Variants of a minibinder against a Burkholderia nucleotidyl transferase domain protein

Target sequence: MSQSNTQRSTIIDVRLFGSAARGDFDKSSDIDVLVISNKGKPNTKSLEQFLAEQFKGTVDISIYSIKRLKSMFREGHLFSWHLYCESHHLGYIGTTDIIAELGSPSPYKSASEDIAELLDLLETVRTEVQDSNNLTFEAGLIYVCLRNIALSASWCTGNGIKFGRNSPFEITTGNLSFPISRADYDVLVACRHASTRGTIATVPSREWVMEQANASHQWASDVNKWILECRKCQPSAGFATA

Starting binder sequence: SKPLKDMNKEELQAELAIVRQQVADLEDILGDVDGGPAHEIVEYENLLYKIERILEYLAAIAAAE

Predicted complex (target, then binder):
Amino acid sequence: MSQSNTQRSTIIDVRLFGSAARGDFDKSSDIDVLVISNKGKPNTKSLEQFLAEQFKGTVDISIYSIKRLKSMFREGHLFSWHLYCESHHLGYIGTTDIIAELGSPSPYKSASEDIAELLDLLETVRTEVQDSNNLTFEAGLIYVCLRNIALSASWCTGNGIKFGRNSPFEITTGNLSFPISRADYDVLVACRHASTRGTIATVPSREWVMEQANASHQWASDVNKWILECRKCQPSAGFATA
Amino acid sequence: SKPLKDMNKEELQAELAIVRQQVADLEDILGDVDGGPAHEIVEYENLLYKIERILEYLAAIAAAE
């Protein structure tokens, strides 16, 4: 009689995060689930059945090892703060609330550097739009820059970290106003989804994309200046309250 | 290294294969979650941008043939 001695990947924790966890879920939102494994990629078929019973809609499953999760907590990654502040343990059988065991991540320390890098990427977009043959890609990338600049800036405001797609509308940076309308922002988001998810979006004109790129760059530059001038309101004092 | 605009067809195809592997490796690290470090996000987006440029140059070469 033979017996398998193969080590197997196992599920330690299953967490709901993102818009479903915050309660700002809409029709375009996926249900974001994080599986934390001891190692590798565990079999998720039973979990997928459990999730299908709990949620109606598309469930996106990401899998991180516990080692990777601990490293992210030590480095103060914004995703670690997302999980700490907003995620919920789902109570899948045989699992534990590993975030409760880990406690708070280290402080996020790189907001000014991250914003500067995203601003440089946005300047690249602004330059490339003049001759680009893929305006949908360029428009989508404007959204990526804006959303992530706002996310990083929200750490520095001290009024709660804004993790969602709508973060540019939700942050307060002194007297600065976000210059992109809701309707135009929705087009930028749709362009990103068309480029990365294969959905259908109207191809924007070069002139419109240039207009969005210019307004976005001005706002991002002003945010960058604001962050540098408000360095006394340091990240160590700006822990999330959500 | 060598600017993309100065590469011939064979060089562009080799570079495309390298960049596509770099994208695949980074996707394994990043997952589908928001809030990752900006330098990893910027690296990923710059790789995608480079793919777009390589494909444009290859299309231009094909049109000239």

The target is a polymerase nucleotidyl transferase domain-containing protein from Burkholderia, and the binder is a 65-residue minibinder. The site is mostly helical. The binder's second helix lies along target Leu118, Leu121, Phe137 and Leu141, with binder Glu45 forming a salt bridge to target Arg192. The preceding binder loop meets target Phe17, His77, Phe79 and Arg147, and the end of the first helix reaches target Arg68.

All structures and outcomes here are computed, and none rests on measured binding. Each trial mutates the baseline, the best design up to that point, and is compared with it.

1. Mutating binder arginine 53 to leucine and glutamate 56 to glutamine leaves predicted binding about the same. Leu53 gives up a salt bridge to target Glu138 and finds no lasting partner, while Gln56 rests against target Asn133 instead of hydrogen bonding to its backbone. These two polar links appear dispensable in this setting. The starting design remains the baseline.

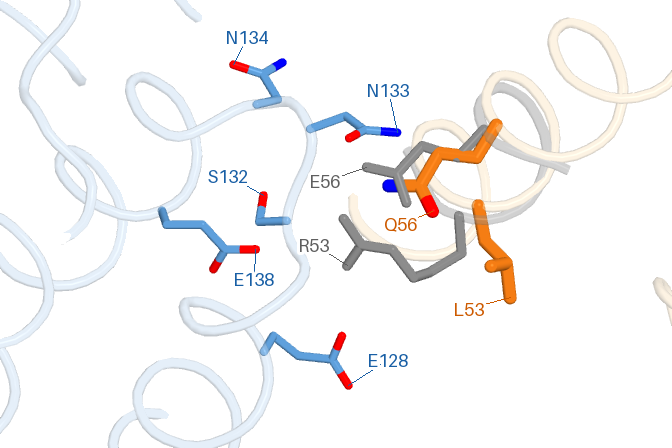
Binder arginine 53 to leucine and glutamate 56 to glutamine, with old side chains gray, new ones orange, and target residues including Asn133 and Glu138 blue. Here and below, any dashes link polar atoms that lie close in one sampled model; the description keeps to bonds found in a majority of the models.

2. Changing binder tyrosine 44 to tryptophan and glutamate 52 to tyrosine gives a poorer predicted binder. Trp44, like the tyrosine before it, only grazes target Arg192. Tyr52 lies against target Asn134 and Phe137 but lacks the glutamate's hydrogen bond to Asn134, and binder Ile29 loses its backbone hydrogen bond to target Arg68. The added aromatic bulk may not repay those losses, and neither mutation is kept.

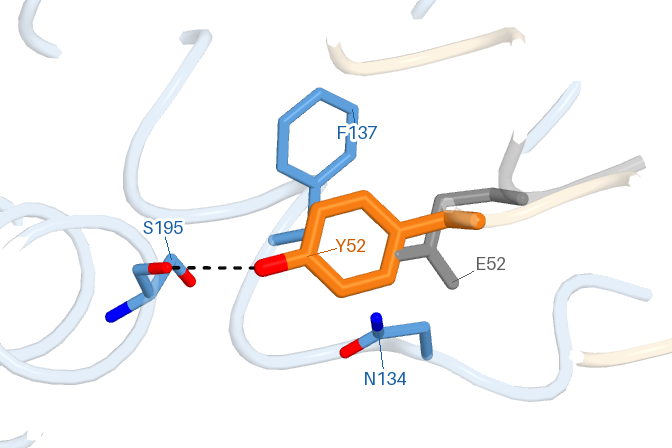
Binder glutamate 52 to tyrosine, with target Asn134, Phe137 and Ser195.

3. Together, binder glutamate 45 to lysine and leucine 48 to glutamate are expected to hurt binding. In the baseline, Glu45 lies across target Leu121 and Leu141 and pairs with Arg192, while binder Leu48 covers target Phe137. The variant cannot be placed reliably, so its contacts are unknown. Repulsion from Arg192 and a poorer nonpolar match to Phe137 are both plausible causes. The baseline stands.

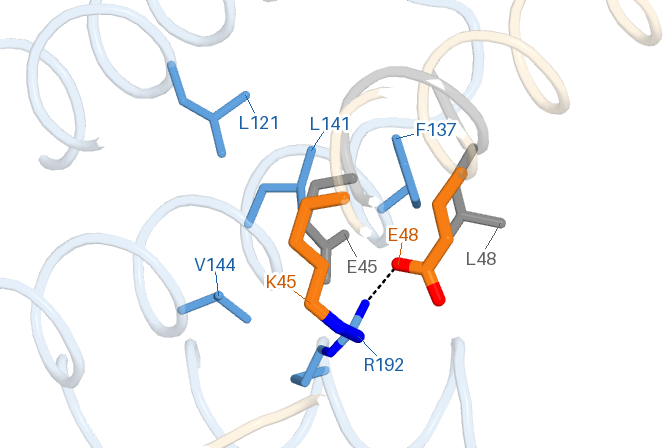
Binder glutamate 45 to lysine and leucine 48 to glutamate, with target Leu121, Phe137, Leu141 and Arg192.

4. A variant with binder proline 37 to threonine, glutamate 45 to arginine and glutamate 52 to tyrosine is a poorer predicted binder and is set aside. Its position on the target is again uncertain. Trials 3 and 4 both put a positive charge on the partner of target Arg192, which suggests a shared cause. However, Tyr52 or the removal of the proline next to target His77 could also contribute.

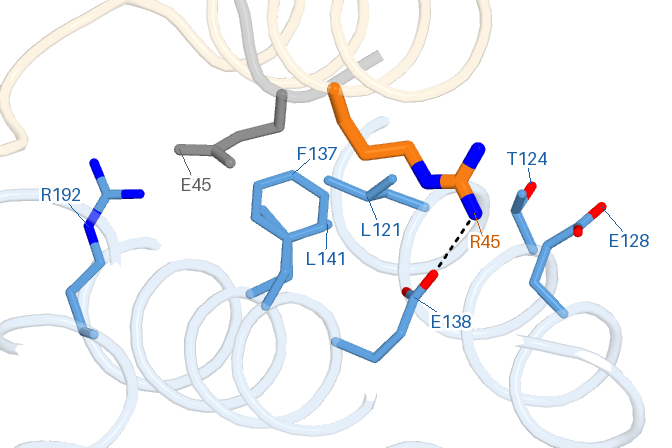
Binder glutamate 45 to arginine, with target Leu121, Leu141 and Arg192.

5. Binder histidine 39 to asparagine makes no clear difference to predicted binding. His39 has a backbone hydrogen bond to target Glu117, whereas Asn39 only brushes Glu117 and His77. Because this mutation is tested alone, it suggests that neither the histidine ring nor that bond is essential. The baseline keeps His39.

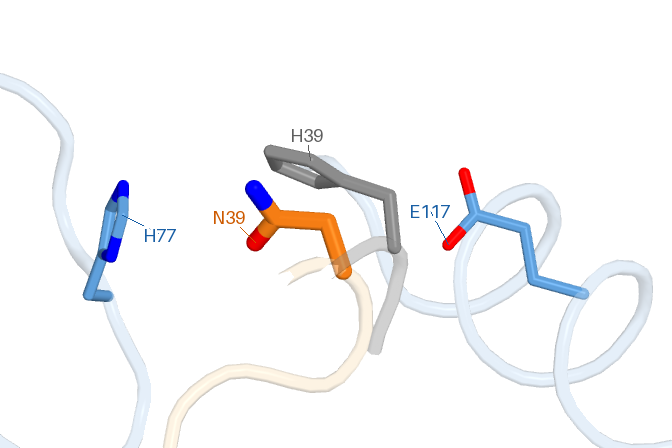
Binder histidine 39 to asparagine, with target His77 and Glu117.

6. With binder glutamate 45 to glutamine, leucine 48 to arginine and arginine 53 to glutamate, predicted binding is essentially unchanged. Gln45 still lies on target Leu121 and Leu141, but the salt bridges from positions 45 and 53 disappear. Arg48 stays on target Phe137, close to the like charge of Arg192. The binder shifts and its Asp34 pairs with Arg192 instead, which may compensate. None of the mutations is kept.

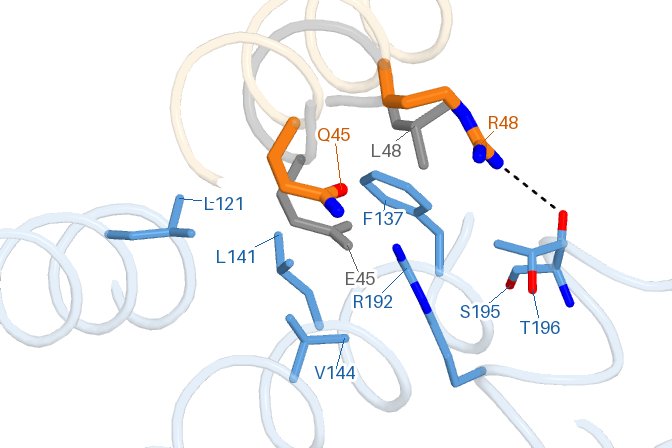
Binder glutamate 45 to glutamine and leucine 48 to arginine, with target Leu121, Phe137, Leu141 and Arg192.

7. Binder alanine 38 to proline and alanine 59 to glutamate are expected neither to help nor to hurt as a pair. Pro38 stays against target Asp114 and exchanges Leu118 for Leu78, while position 59 has no stable contact either way. Binder Asp34 gains polar links to target Asn148 and Arg192, but binder Val33 leaves target Phe17 and Phe79. Gains and losses may cancel, and the baseline is retained.

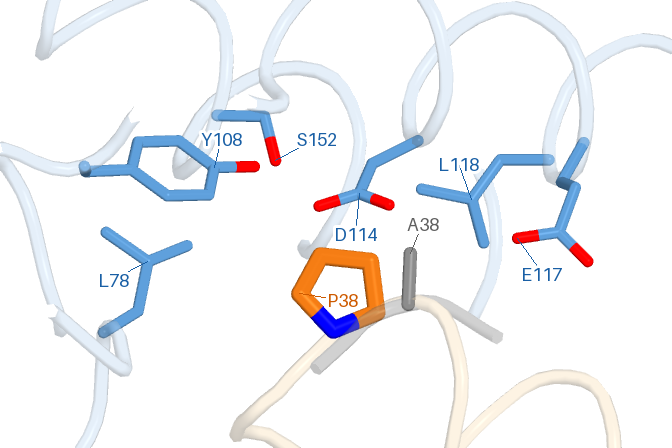
Binder alanine 38 to proline, with target Leu78, Asp114 and Leu118.

8. Mutating binder isoleucine 29 to lysine yields a better predicted binder. Both residues make the same backbone hydrogen bond to target Arg68, and the only addition is contact between binder Ala38 and target Glu117. The contacts do not clearly explain the gain. Lys29 enters the baseline.

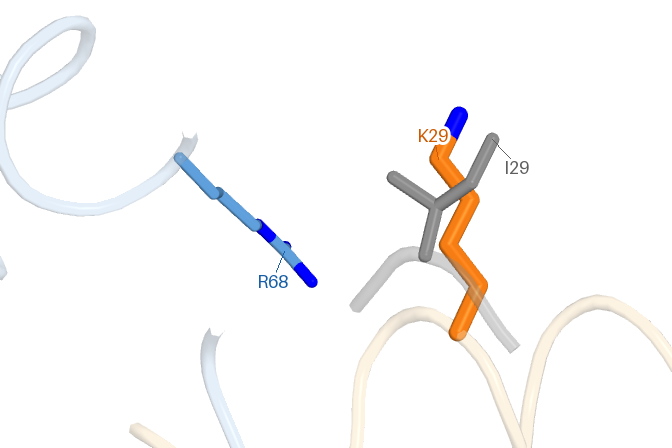
Binder isoleucine 29 to lysine, with target Arg68.

9. Binder histidine 39 to aspartate, tyrosine 44 to histidine and tyrosine 49 to isoleucine leave predicted binding level with the baseline. The binder sits differently, with Asp39 paired to target Arg147 and His44 lacking a consistent partner. Ile49 touches target Leu121 and Leu141, whereas Tyr49 spans Thr124, Glu128, Phe137, Glu138 and Leu141 and hydrogen bonds to Glu138. Given the rearrangement, the result says little about isoleucine in the original orientation. The variant is not adopted.

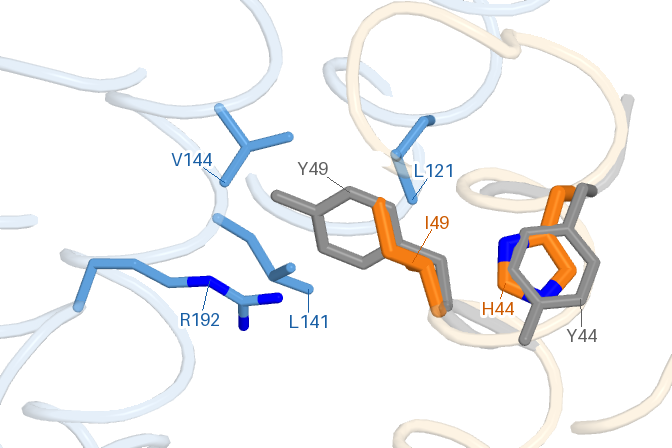
Binder tyrosine 49 to isoleucine and tyrosine 44 to histidine, with the old binder overlaid on the new pose beside target Leu121, Leu141, Val144 and Arg192.

10. The combination of binder leucine 30 to methionine and glycine 35 to asparagine is expected to help. Met30 turns a marginal contact with target Tyr64 into a backbone hydrogen bond. Asn35 replaces glycine's backbone bond to target Phe79 with packing, and hydrogen bonds to target Arg147. Neighboring binder Asp34 gains a backbone bond to Arg147 and a salt bridge to Arg192. This richer polar network probably anchors the loop, and both mutations are carried forward.

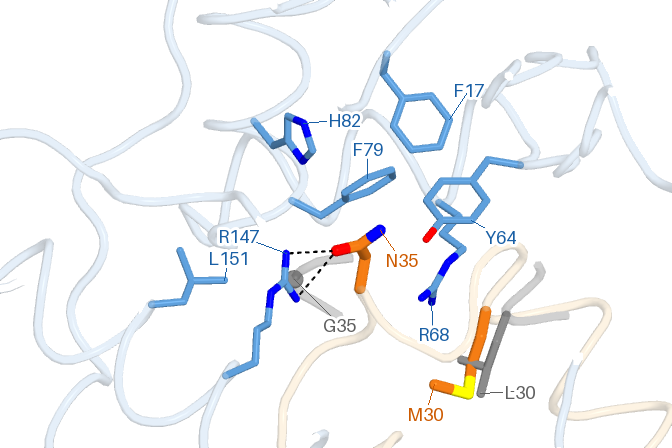
Binder leucine 30 to methionine and glycine 35 to asparagine, with target Tyr64, Phe79 and Arg147.

11. Changing binder lysine 29 to isoleucine, glutamate 52 to asparagine and glutamate 56 to aspartate produces a better predicted binder. Ile29 keeps the backbone bond to target Arg68 and removes a like charge that now lies near it. Asn52 loses the hydrogen bond to target Asn134, while Asp56 keeps one to target Asn133 and adds packing. Since lysine is favored in trial 8, either the preference at position 29 depends on context or the other mutations supply the gain. All three join the baseline.

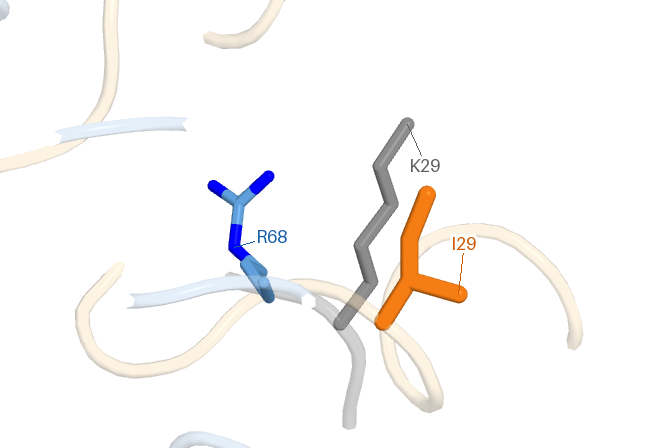
Binder lysine 29 to isoleucine, with target Arg68.

12. Binder glycine 36 to serine, paired with leucine 48 to lysine, is expected to help. Ser36 lightly touches target Arg68 and His77, where glycine has no regular contact, and binder Met30 gains a backbone bond to Arg68. Lys48 preserves the contact with target Phe137, presumably through its aliphatic stem. A better-seated loop is a possible explanation, although the two effects cannot be separated. Both mutations are kept.

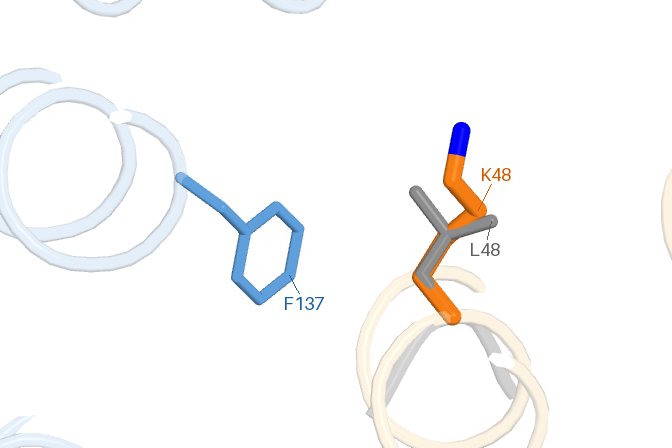
Binder leucine 48 to lysine, with target Phe137.

13. Mutating binder alanine 38 to lysine and arginine 53 to asparagine makes a poorer predicted binder. Lys38 retains contact with target Asp114 and Leu118 and adds a hydrogen bond to Asn148. Asn53 forfeits the arginine's salt bridge, which in this baseline goes to target Glu128. Backbone bonds from binder Met30, Asp32 and His39 to target Arg68, Tyr64 and Glu117, respectively, also vanish, perhaps because the long lysine displaces the binder. The baseline is unchanged.

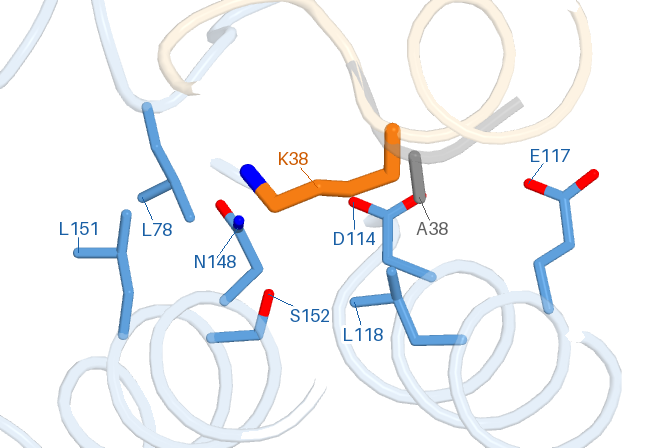
Binder alanine 38 to lysine, with target Asp114, Leu118 and Asn148.

14. Binder proline 37 to asparagine and glutamate 40 to aspartate are together expected to hurt greatly. Asn37 stays on target His77 and adds a backbone bond, but the shorter Asp40 loses the salt bridge to target Arg68. Binder Asp32, Asp34 and Asn35 lose hydrogen bonds to target Tyr64, Asn148 and Arg147, respectively. The loop may depend on proline's rigidity, glutamate's reach or both. Neither mutation is kept.

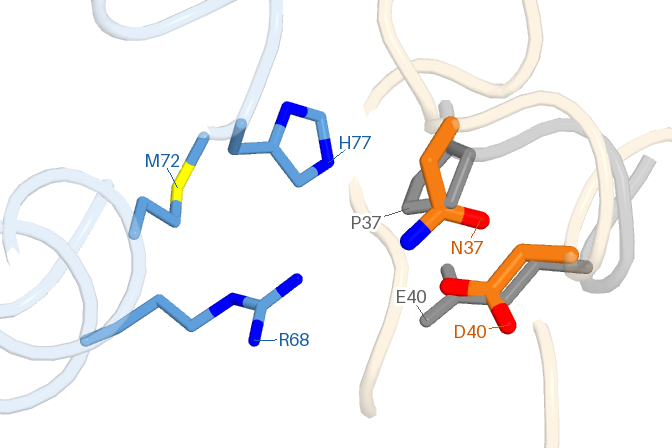
Binder proline 37 to asparagine and glutamate 40 to aspartate, with target Arg68, Met72 and His77.

15. With binder glycine 31 to lysine and aspartate 56 to glutamate, the design is a far poorer predicted binder. Lys31 lies against target Ser62 and Tyr64 but approaches the positive charge of target Lys41, and Glu56 loses the hydrogen bond to target Asn133. Binder Met30 and Asp32 each lose a backbone bond, and binder Lys48 leaves target Phe137. Earlier baselines tolerate Glu56, so repulsion or lost flexibility at position 31 seems the likelier cause, though it is not isolated. The variant is dropped.

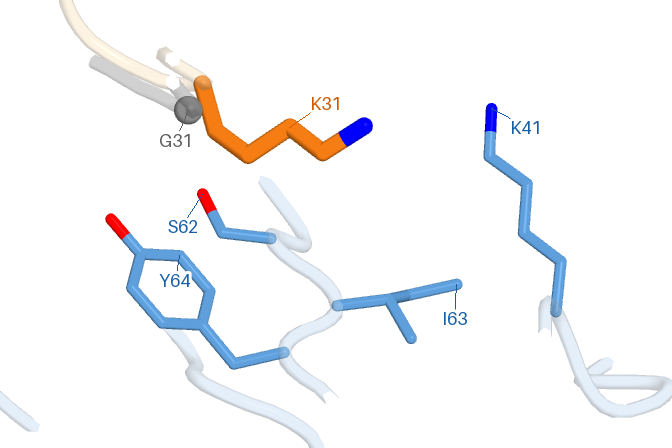
Binder glycine 31 to lysine, with target Lys41, Ser62, Ile63 and Tyr64.

The best design is the baseline from trial 12, a far better predicted binder than the start, with a confidently modelled interface. It differs from the start by Met30, Asn35, Ser36, Lys48, Asn52 and Asp56.

Final binder sequence: SKPLKDMNKEELQAELAIVRQQVADLEDIMGDVDNSPAHEIVEYENLKYKINRILDYLAAIAAAE

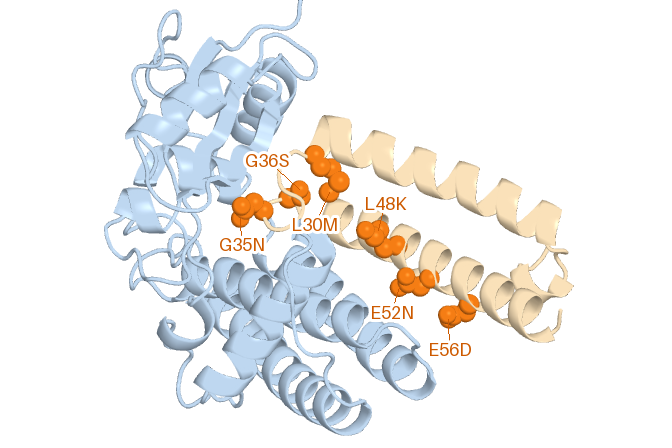
The final complex, with the target pale blue, the binder pale orange and side chains that differ from the start as orange spheres.

The predictions favor a binder that combines a hydrogen-bonded loop with a helix covering the target's nonpolar patch. In and beside the loop, they favor backbone bonds from binder positions 29, 30 and 32 to target Tyr64 and Arg68, with binder Asp34 and Asn35 engaging target Arg147, Asn148 and Arg192. The preferred neighbors on the binder are Met30, flexible Gly31, small Ser36 and Ala38, rigid Pro37, and Glu40, which is long enough to reach target Arg68.

Along the helix, they favor an acid at position 45 facing target Arg192, although glutamine is tolerated in one combination. The best design also has an aliphatic stem at 48 against target Phe137, a broad aromatic contact at 49, arginine at 53 near target Glu128 and a short acid at 56 beside target Asn133. The predictions disfavor variants with a positive charge at 31 or 45, lysine at 38, tyrosine at 52, or Pro37 replaced together with a shortened acid at 40. Most of these preferences come from combined mutations, so assigning them to single positions remains an inference.